Scientist: The target is a nucleotidyltransferase domain-containing protein from Bacteroidota.

Target sequence: MRDLILDKKHIDALCQEHKVENLYLFGSVLSENYNDSSDIDILVKFSPMDLYDYFDNYLSLKDALSQYFGKEVDLVEVQALKNPILIQSINTNKYQIYGRKNPEILV

Starting binder: SFAERYDALLRRFKETVKRRKRMDVAMLLVFMVGPAEGSEFFERRMEELIEFLREHGFPSVAREAEEILAEFRRRKAAQ

Structure prediction before any mutation:
């Protein structure tokens, strides 16, 4: 995360265009072991939308974030999180970059 | 009809996953399950998804889909 550029205006625009409610960094990008070859783990919660729009919104947002960061992005949508150990890890070590502050991301 | 619109999305899913990594395919599966759940064609479309995923190099994602279908069948049998 140390070298990651987080331009609030640009990130806000991307999130608004893709109906994002909340966006978080998690995983190795928040650790001291992060490097230029590492992927970026991003967690998204989408606002309600027509179910057929989720497909396009997810893919478009993933590609736009990868272009913005210049790195591959592993984009995870909140409703796909099922593993309680992973959920707890993310809740303990996440960094919100868009949306209303929420101390707990899940369910 | 809803079934025709779902089948169009299913065709798009099959084309899309040819160029995507396992993580993306697993996420797109979640999006395919939601709209079909509760429909009369859910089981048949899930079987089609499972077969496609196995044939195209996504056995772990196919296993996730199998678990979803098995749980649905258990709930249906308990009614």
């Amino acid at each position: 995360m140390r070298d990651l550029i987080l331009d609030k205006k640009h990130i806000d625009a991307l999130c608004q265009e893709h109906k994002v409610e909340n966006l978080y960094l998690f995983g190795s990008v928040l650790s001291e072991n992060y490097n230029d070859s590492s992927d970026i783990d991003i967690l998204v919660k989408f606002s309600p939308m027509d179910l057929y729009d989720y497909f396009d919104n997810y893919l478009s947002l993933k590609d736009a974030l990868s272009q913005y960061f210049g790195k591959e992005v592993d984009l995870v949508e909140v409703q796909a999180l099922k593993n309680p150990i992973l959920i707890q890890s993310i809740n303990t070590n996440k960094y919100q970059i868009y949306g209303r502050k929420n101390p707990e991301i899940l369910v | 009809s809803f079934a025709e619109r779902y089948d169009a999305l299913l065709r798009r899913f099959k084309e899309t996953v040819k160029r995507r990594k396992r993580m993306d395919v697993a996420m797109l599966l979640v999006f395919m399950v939601g709209p079909a759940e509760g429909s009369e064609f859910f089981e048949r479309r899930m079987e089609e998804l499972i077969e496609f995923l196995r044939e195209h190099g996504f056995p772990s994602v196919a296993r996730e889909a199998e678990e979803i279908l098995a749980e649905f069948r258990r709930r249906k049998a308990a009614q």

Colleague: Every structure and every effect on binding here is a computational prediction, not a measurement.

Scientist: Could M to P at position 23, with F to A at position 31, cost the binder some of its grip?

Colleague: Yes, the predicted grip loosens greatly. Both sit in the binder's second helix, where M23 grazes target D74 and V76, and F31 lies against target Y54, Y58 and E77. The variant has no reliable placement on the target. Alanine removes an aromatic ring and proline constrains the backbone, so either could contribute.

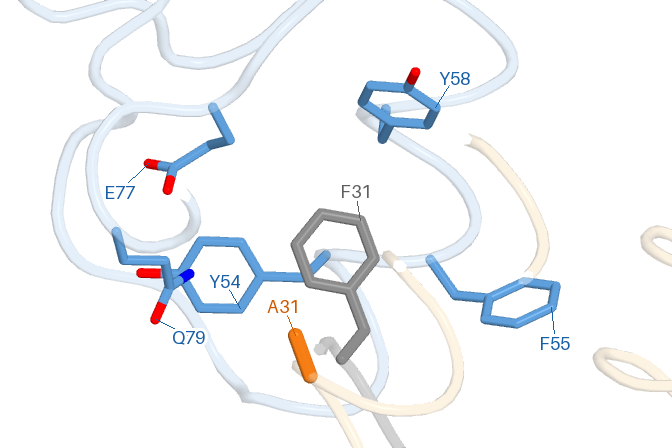
F to A at position 31, overlaid on the earlier pose near target Y54, F55, Y58, E77 and Q79, with the old side chain gray, the new one orange and target residues blue. These views use one predicted model apiece and draw its polar contacts as dashes; the description keeps to bonds found in a majority of the models.

Scientist: Does F to Y at position 13, with T to F at position 16, leave binding unchanged?

Colleague: No, predicted binding drops sharply. In the baseline, these first-helix residues both touch target F55, whereas the variant's position is uncertain. Both side chains grow, which may crowd that target ring.

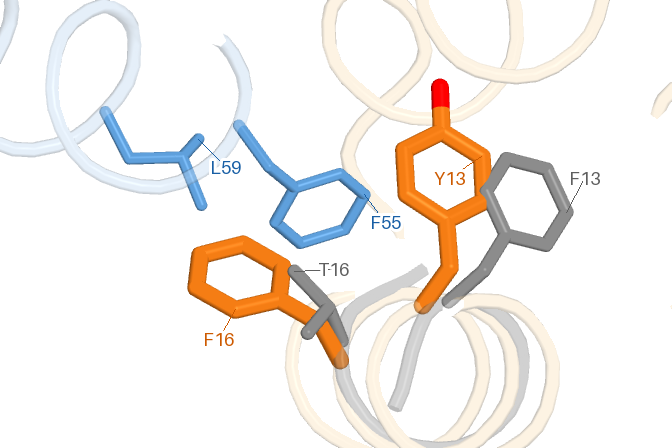
F to Y at position 13 and T to F at position 16, overlaid on the earlier pose beside target F55 and L59.

Scientist: Rank L to A at position 28 against the baseline. Which binds more strongly?

Colleague: The variant is predicted to be much stronger, and becomes the baseline. In the binder's second helix, L28 meets target F55 and L59, while A28 keeps only F55. Elsewhere, binder R12, M23 and P35 gain packing with target D56, V76 and Y52 respectively, and binder M27 loses V76. My inference is that leucine is too bulky here and a methyl group lets the surrounding surfaces fit better.

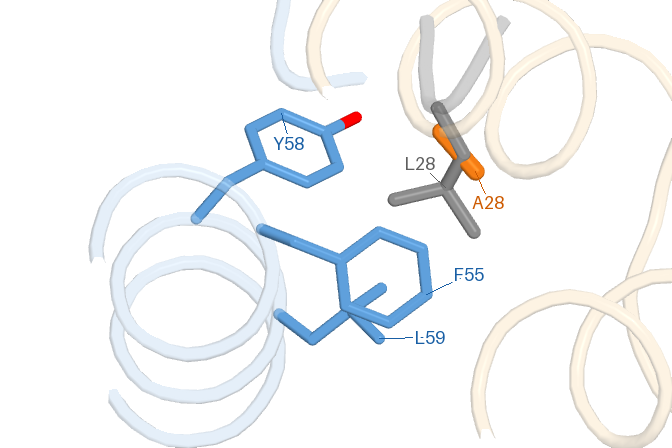
L to A at position 28, with target F55, Y58 and L59.

Scientist: Does R to P at position 12, with D to L at position 24, compromise binding relative to that baseline?

Colleague: Yes, severely, in the prediction. Binder R12 forms a salt bridge with target D56, and binder D24 with target K62. The variant removes both charges and finds no convincing binding arrangement. Proline, lacking a backbone hydrogen-bond donor, may also disrupt the first helix. These effects can't be separated.

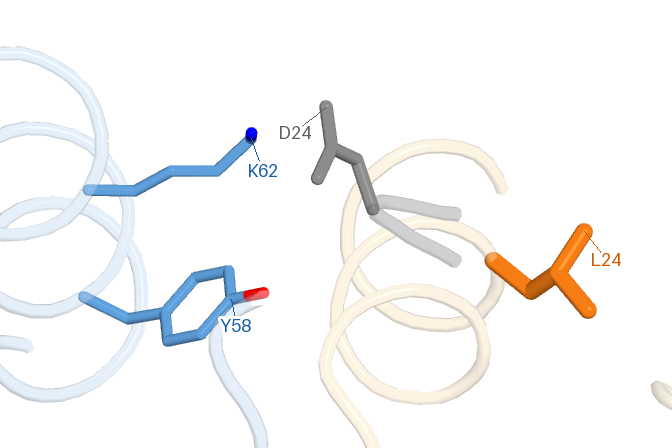
D to L at position 24, overlaid on the earlier pose near target Y58 and K62.

Scientist: How's binding affected by R to E at position 5 and G to P at position 34?

Colleague: Negatively, by a large predicted margin. In this baseline, first-helix R5 pairs with target D50 and D53 and rests against Y52, while second-helix G34 just brushes target L51. Neither replacement keeps a stable contact. The binder shifts, its R22 gaining salt bridges to target E72 and D74 while its R12 and M23 lose packing. Glutamate may be repelled by the target's aspartates, and proline may distort the helix end.

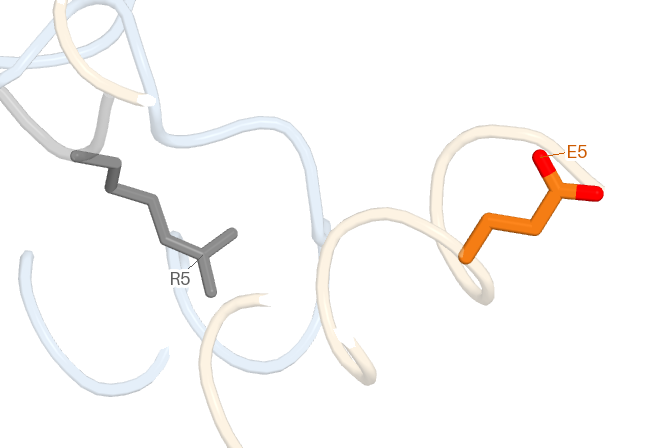
R to E at position 5, with the old binder overlaid on the new pose and no target residue near enough to draw.

Scientist: I'm thinking about T to L at position 16. Worth it?

Colleague: Probably not; binding is predicted to fall steeply. Binder T16 only skims target F55 and L59, and with leucine the complex can't be placed reliably. A hydrophobic residue sounds suitable beside those neighbours, but there may be too little room for a larger one.

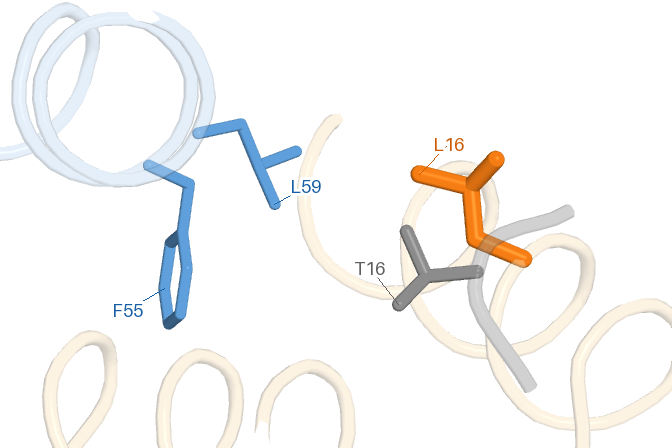
T to L at position 16, beside target F55 and L59.

Scientist: Could L to W at position 9, with R to L at position 20, cost some grip?

Colleague: Yes, the modelled grip is far looser. Along the binder's first helix, L9 nestles against target Y52 and F55, and R20 forms a salt bridge with target D63. The variant has no dependable placement. Tryptophan may be too large, and leucine can't replace the charge pair, but neither is isolated here.

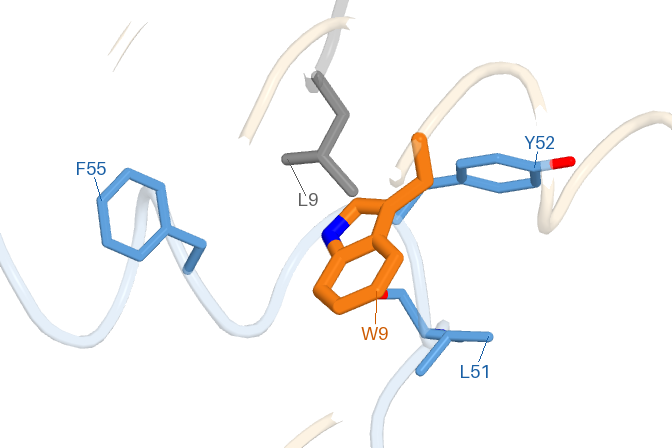
L to W at position 9, with target L51, Y52 and F55.

Scientist: Does F to A at position 31, on its own, leave binding unchanged?

Colleague: No, computed binding goes far down. Binder F31 sits among target Y54, F55, Y58 and E77, and with alanine no clear binding mode emerges. This time the loss belongs to one substitution, suggesting that the ring is an anchor in this aromatic patch that a methyl group can't replace.

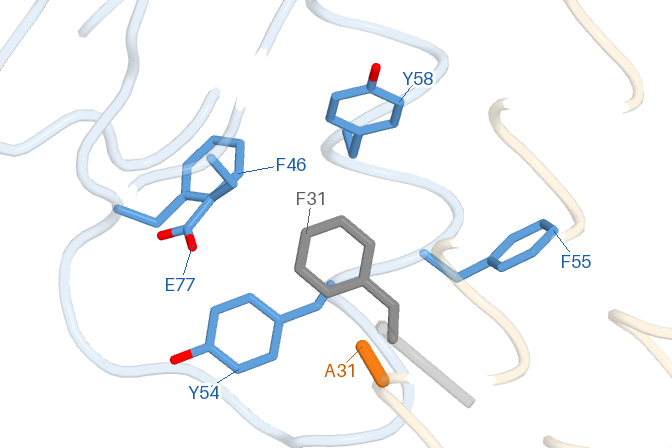
F to A at position 31, overlaid on the earlier pose among target F46, Y54, F55, Y58 and E77.

Scientist: Rank R to L at position 5, with T to A at position 16, against the baseline.

Colleague: The baseline is predicted to bind far more strongly. Leucine can't make binder R5's salt bridges to target D50 and D53, and alanine trims binder T16, which lightly touches target F55 and L59. Lost charge is a plausible cause, but the variant's placement is too uncertain to read new contacts.

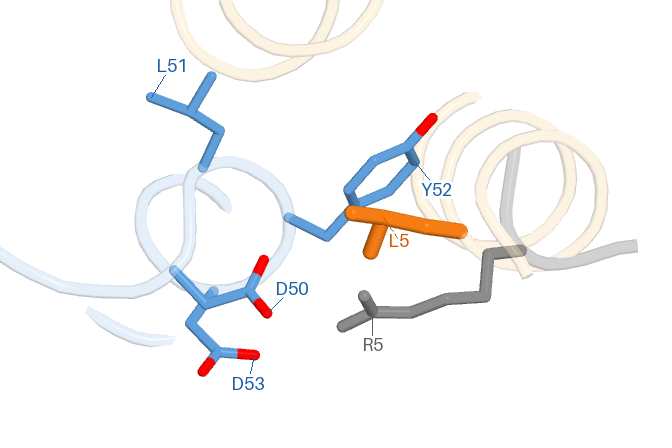
R to L at position 5, overlaid on the earlier pose near target D50, L51, Y52 and D53.

Scientist: Does M to L at position 32, with P to Y at position 35, compromise binding?

Colleague: Yes, a large loss is predicted. Binder M32, in the second helix, has no persistent target contact, while P35, in the following loop, lies against target L51 and Y52. The variant doesn't settle convincingly. Compact, rigid proline may shape that loop to fit, though the leucine could matter too.

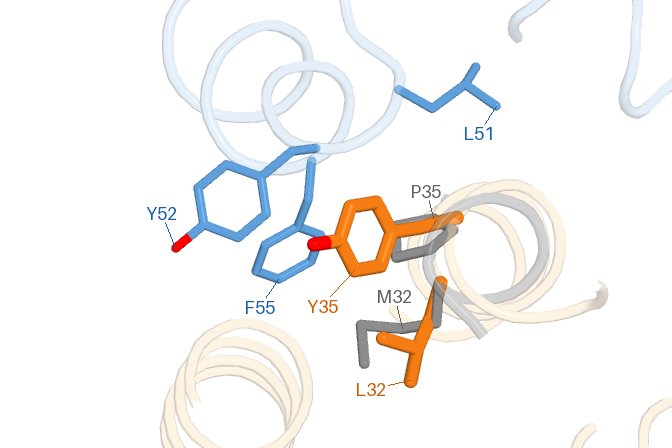
M to L at position 32 and P to Y at position 35, with target L51, Y52 and F55.

Scientist: How's binding affected by Y to F at position 6 and F to I at position 31?

Colleague: Very negatively, according to the prediction. Binder Y6, in the first helix, touches target Y52, and binder F31 occupies the target's aromatic patch. The variant's orientation is unresolved. Branched isoleucine may be a poor stand-in for a flat ring, which fits the alanine result, but the lost tyrosine hydroxyl could also count.

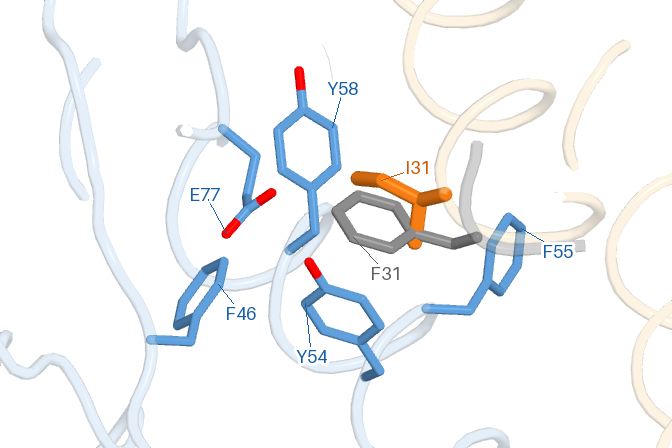
F to I at position 31, among target F46, Y54, F55, Y58 and E77.

Scientist: What about F to E at position 2, with F to M at position 13? Worth it?

Colleague: Probably, yes. A gain in binding is predicted, and both enter the baseline. Early in the binder's first helix, E2 hydrogen-bonds to target Y52, replacing F2's packing there, while M13 keeps F13's contact with target F55. The binder shifts: its T16 gains packing with F55, its L9 and R12 lose theirs, and its R22 pairs with target D39, though near the like charge of K62. The hydrogen bond or the more flexible methionine might be responsible.

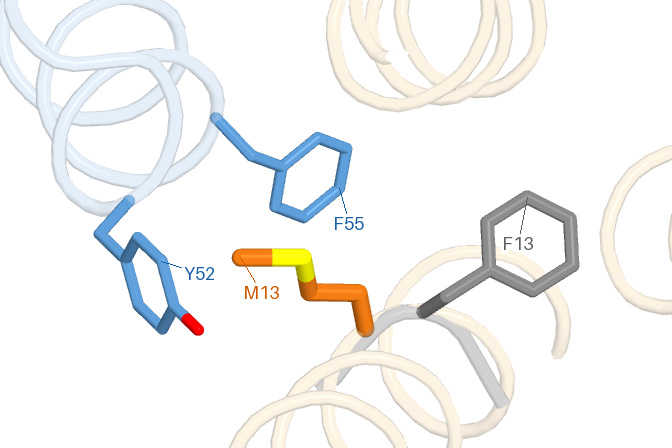
F to M at position 13, beside target Y52 and F55.

Scientist: Could R to K at position 20, with R to D at position 22, cost some grip?

Colleague: Yes, the predicted grip weakens greatly. Binder K20 keeps the salt bridge to target D63 and adds contact with L59. In the binder's loop, though, R22 pairs with target D39, E72 and D74, whereas D22 merely grazes target K62. Putting a negative charge beside that acidic cluster is the likelier cause, although it isn't isolated.

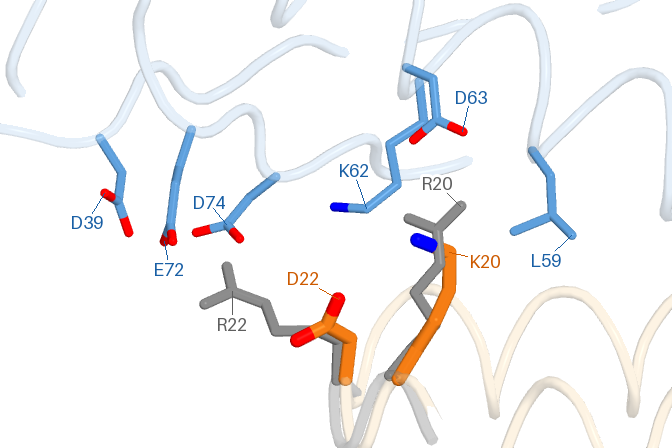
R to K at position 20 and R to D at position 22, with target D39, L59, K62, D63, E72 and D74.

Scientist: Does M to A at position 13, with A to M at position 36, leave binding unchanged?

Colleague: No, predicted binding goes up, making this design the baseline. Binder A13 still touches target F55, and loop residue M36 rests against target L51, which A36 hardly reaches. Binder T16 gains packing with target L59, and binder M32 gains contact with F55 as binder L29 loses it. More room around F55, better coverage of L51, or both could explain the gain.

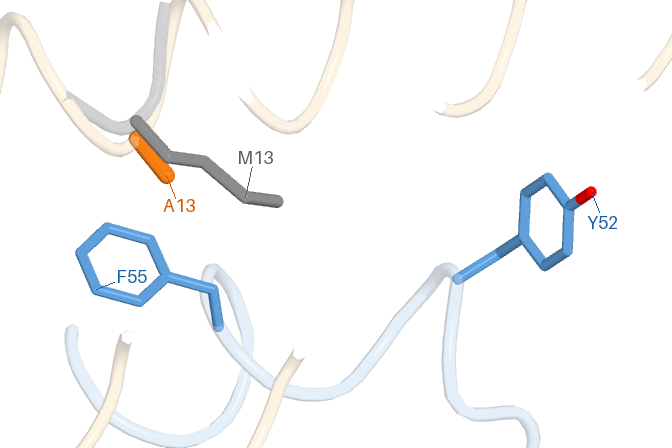
M to A at position 13, beside target Y52 and F55.

Scientist: Rank Y to F at position 6, with D to L at position 24, against the baseline.

Colleague: The baseline is expected to bind much more strongly. Binder Y6 meets target Y52. Binder D24, despite lying near target D74, now pairs with target K62 and hydrogen-bonds to Y58 and the backbone of L75. Leucine's side chain can't make such polar bonds, and the variant has no trustworthy placement. Still, both substitutions appear in other weakened designs, and neither appears alone.

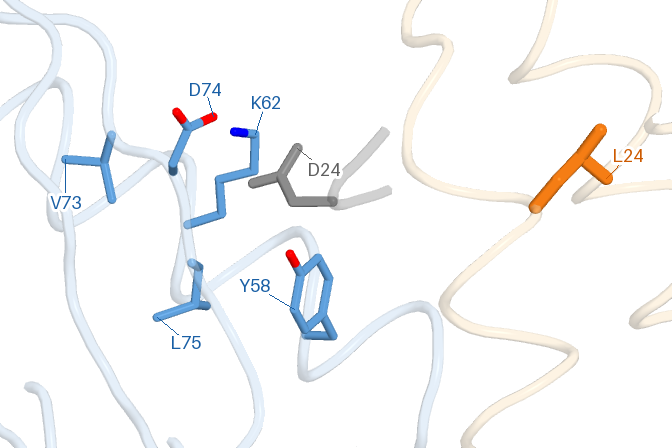
D to L at position 24, overlaid on the earlier pose near target Y58, K62, V73, D74 and L75.

Scientist: Does R to A at position 5 compromise binding?

Colleague: Yes, the predicted loss is large. In this baseline, binder R5 simply lies against target Y52, and with alanine the binding mode becomes uncertain. That contact hardly explains so large a fall. Since designs with glutamate or leucine here also fare poorly, arginine's reach and positive charge may both matter.

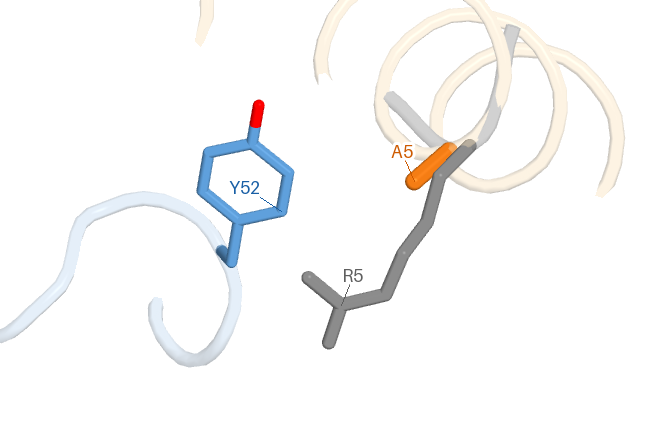
R to A at position 5, overlaid on the earlier pose beside target Y52.

Scientist: How's binding affected by V to I at position 25?

Colleague: Negatively; it is predicted to weaken. In the binder's second helix, either residue touches target F55, L59 and K62. Elsewhere, binder V17 loses target F55, binder F31 loses target Y54, and binder E64 loses its salt bridge to target K82. The extra carbon may nudge the surfaces apart.

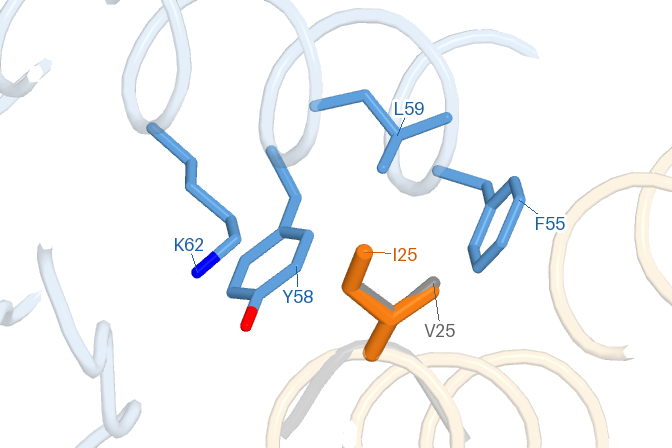
V to I at position 25, with target F55, Y58, L59 and K62.

Scientist: Which design ranks best overall?

Colleague: The one carrying F to E at position 2, F to A at position 13, L to A at position 28 and A to M at position 36. It is predicted to bind far better than the start, with a confidently modelled interface.

Final binder: SEAERYDALLRRAKETVKRRKRMDVAMALVFMVGPMEGSEFFERRMEELIEFLREHGFPSVAREAEEILAEFRRRKAAQ

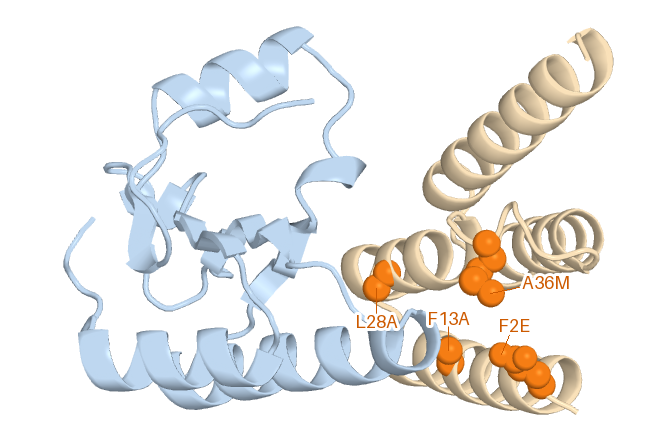
The whole final complex, with the target pale blue, the binder pale orange and side chains that differ from the start as orange spheres.

Scientist: So what does this target want from a binder?

Colleague: The predictions favor a close hydrophobic fit along the target helix bearing L51, Y52, Y54, F55, Y58 and L59. On the binder, single substitutions support an aromatic F31, a small A28, compact T16 and V25, and a long, positive R5 beside target Y52. Paired substitutions give less direct support for binder E2, a small A13 and a longer hydrophobic M36, and for keeping Y6, L9 and P35.

Around that patch, they favor complementary charges: binder R12 with target D56, R20 with target D63, R22 with target D39, E72 and D74, and D24 with target K62, though none is varied alone. Binder E64 and E67 also pair with target K82.

They argue against shrinking binder F31, removing or reversing those charges and, more tentatively, putting proline into the helices. They also disfavor extra bulk facing target F55 and L59, where a smaller side chain can give the better predicted fit.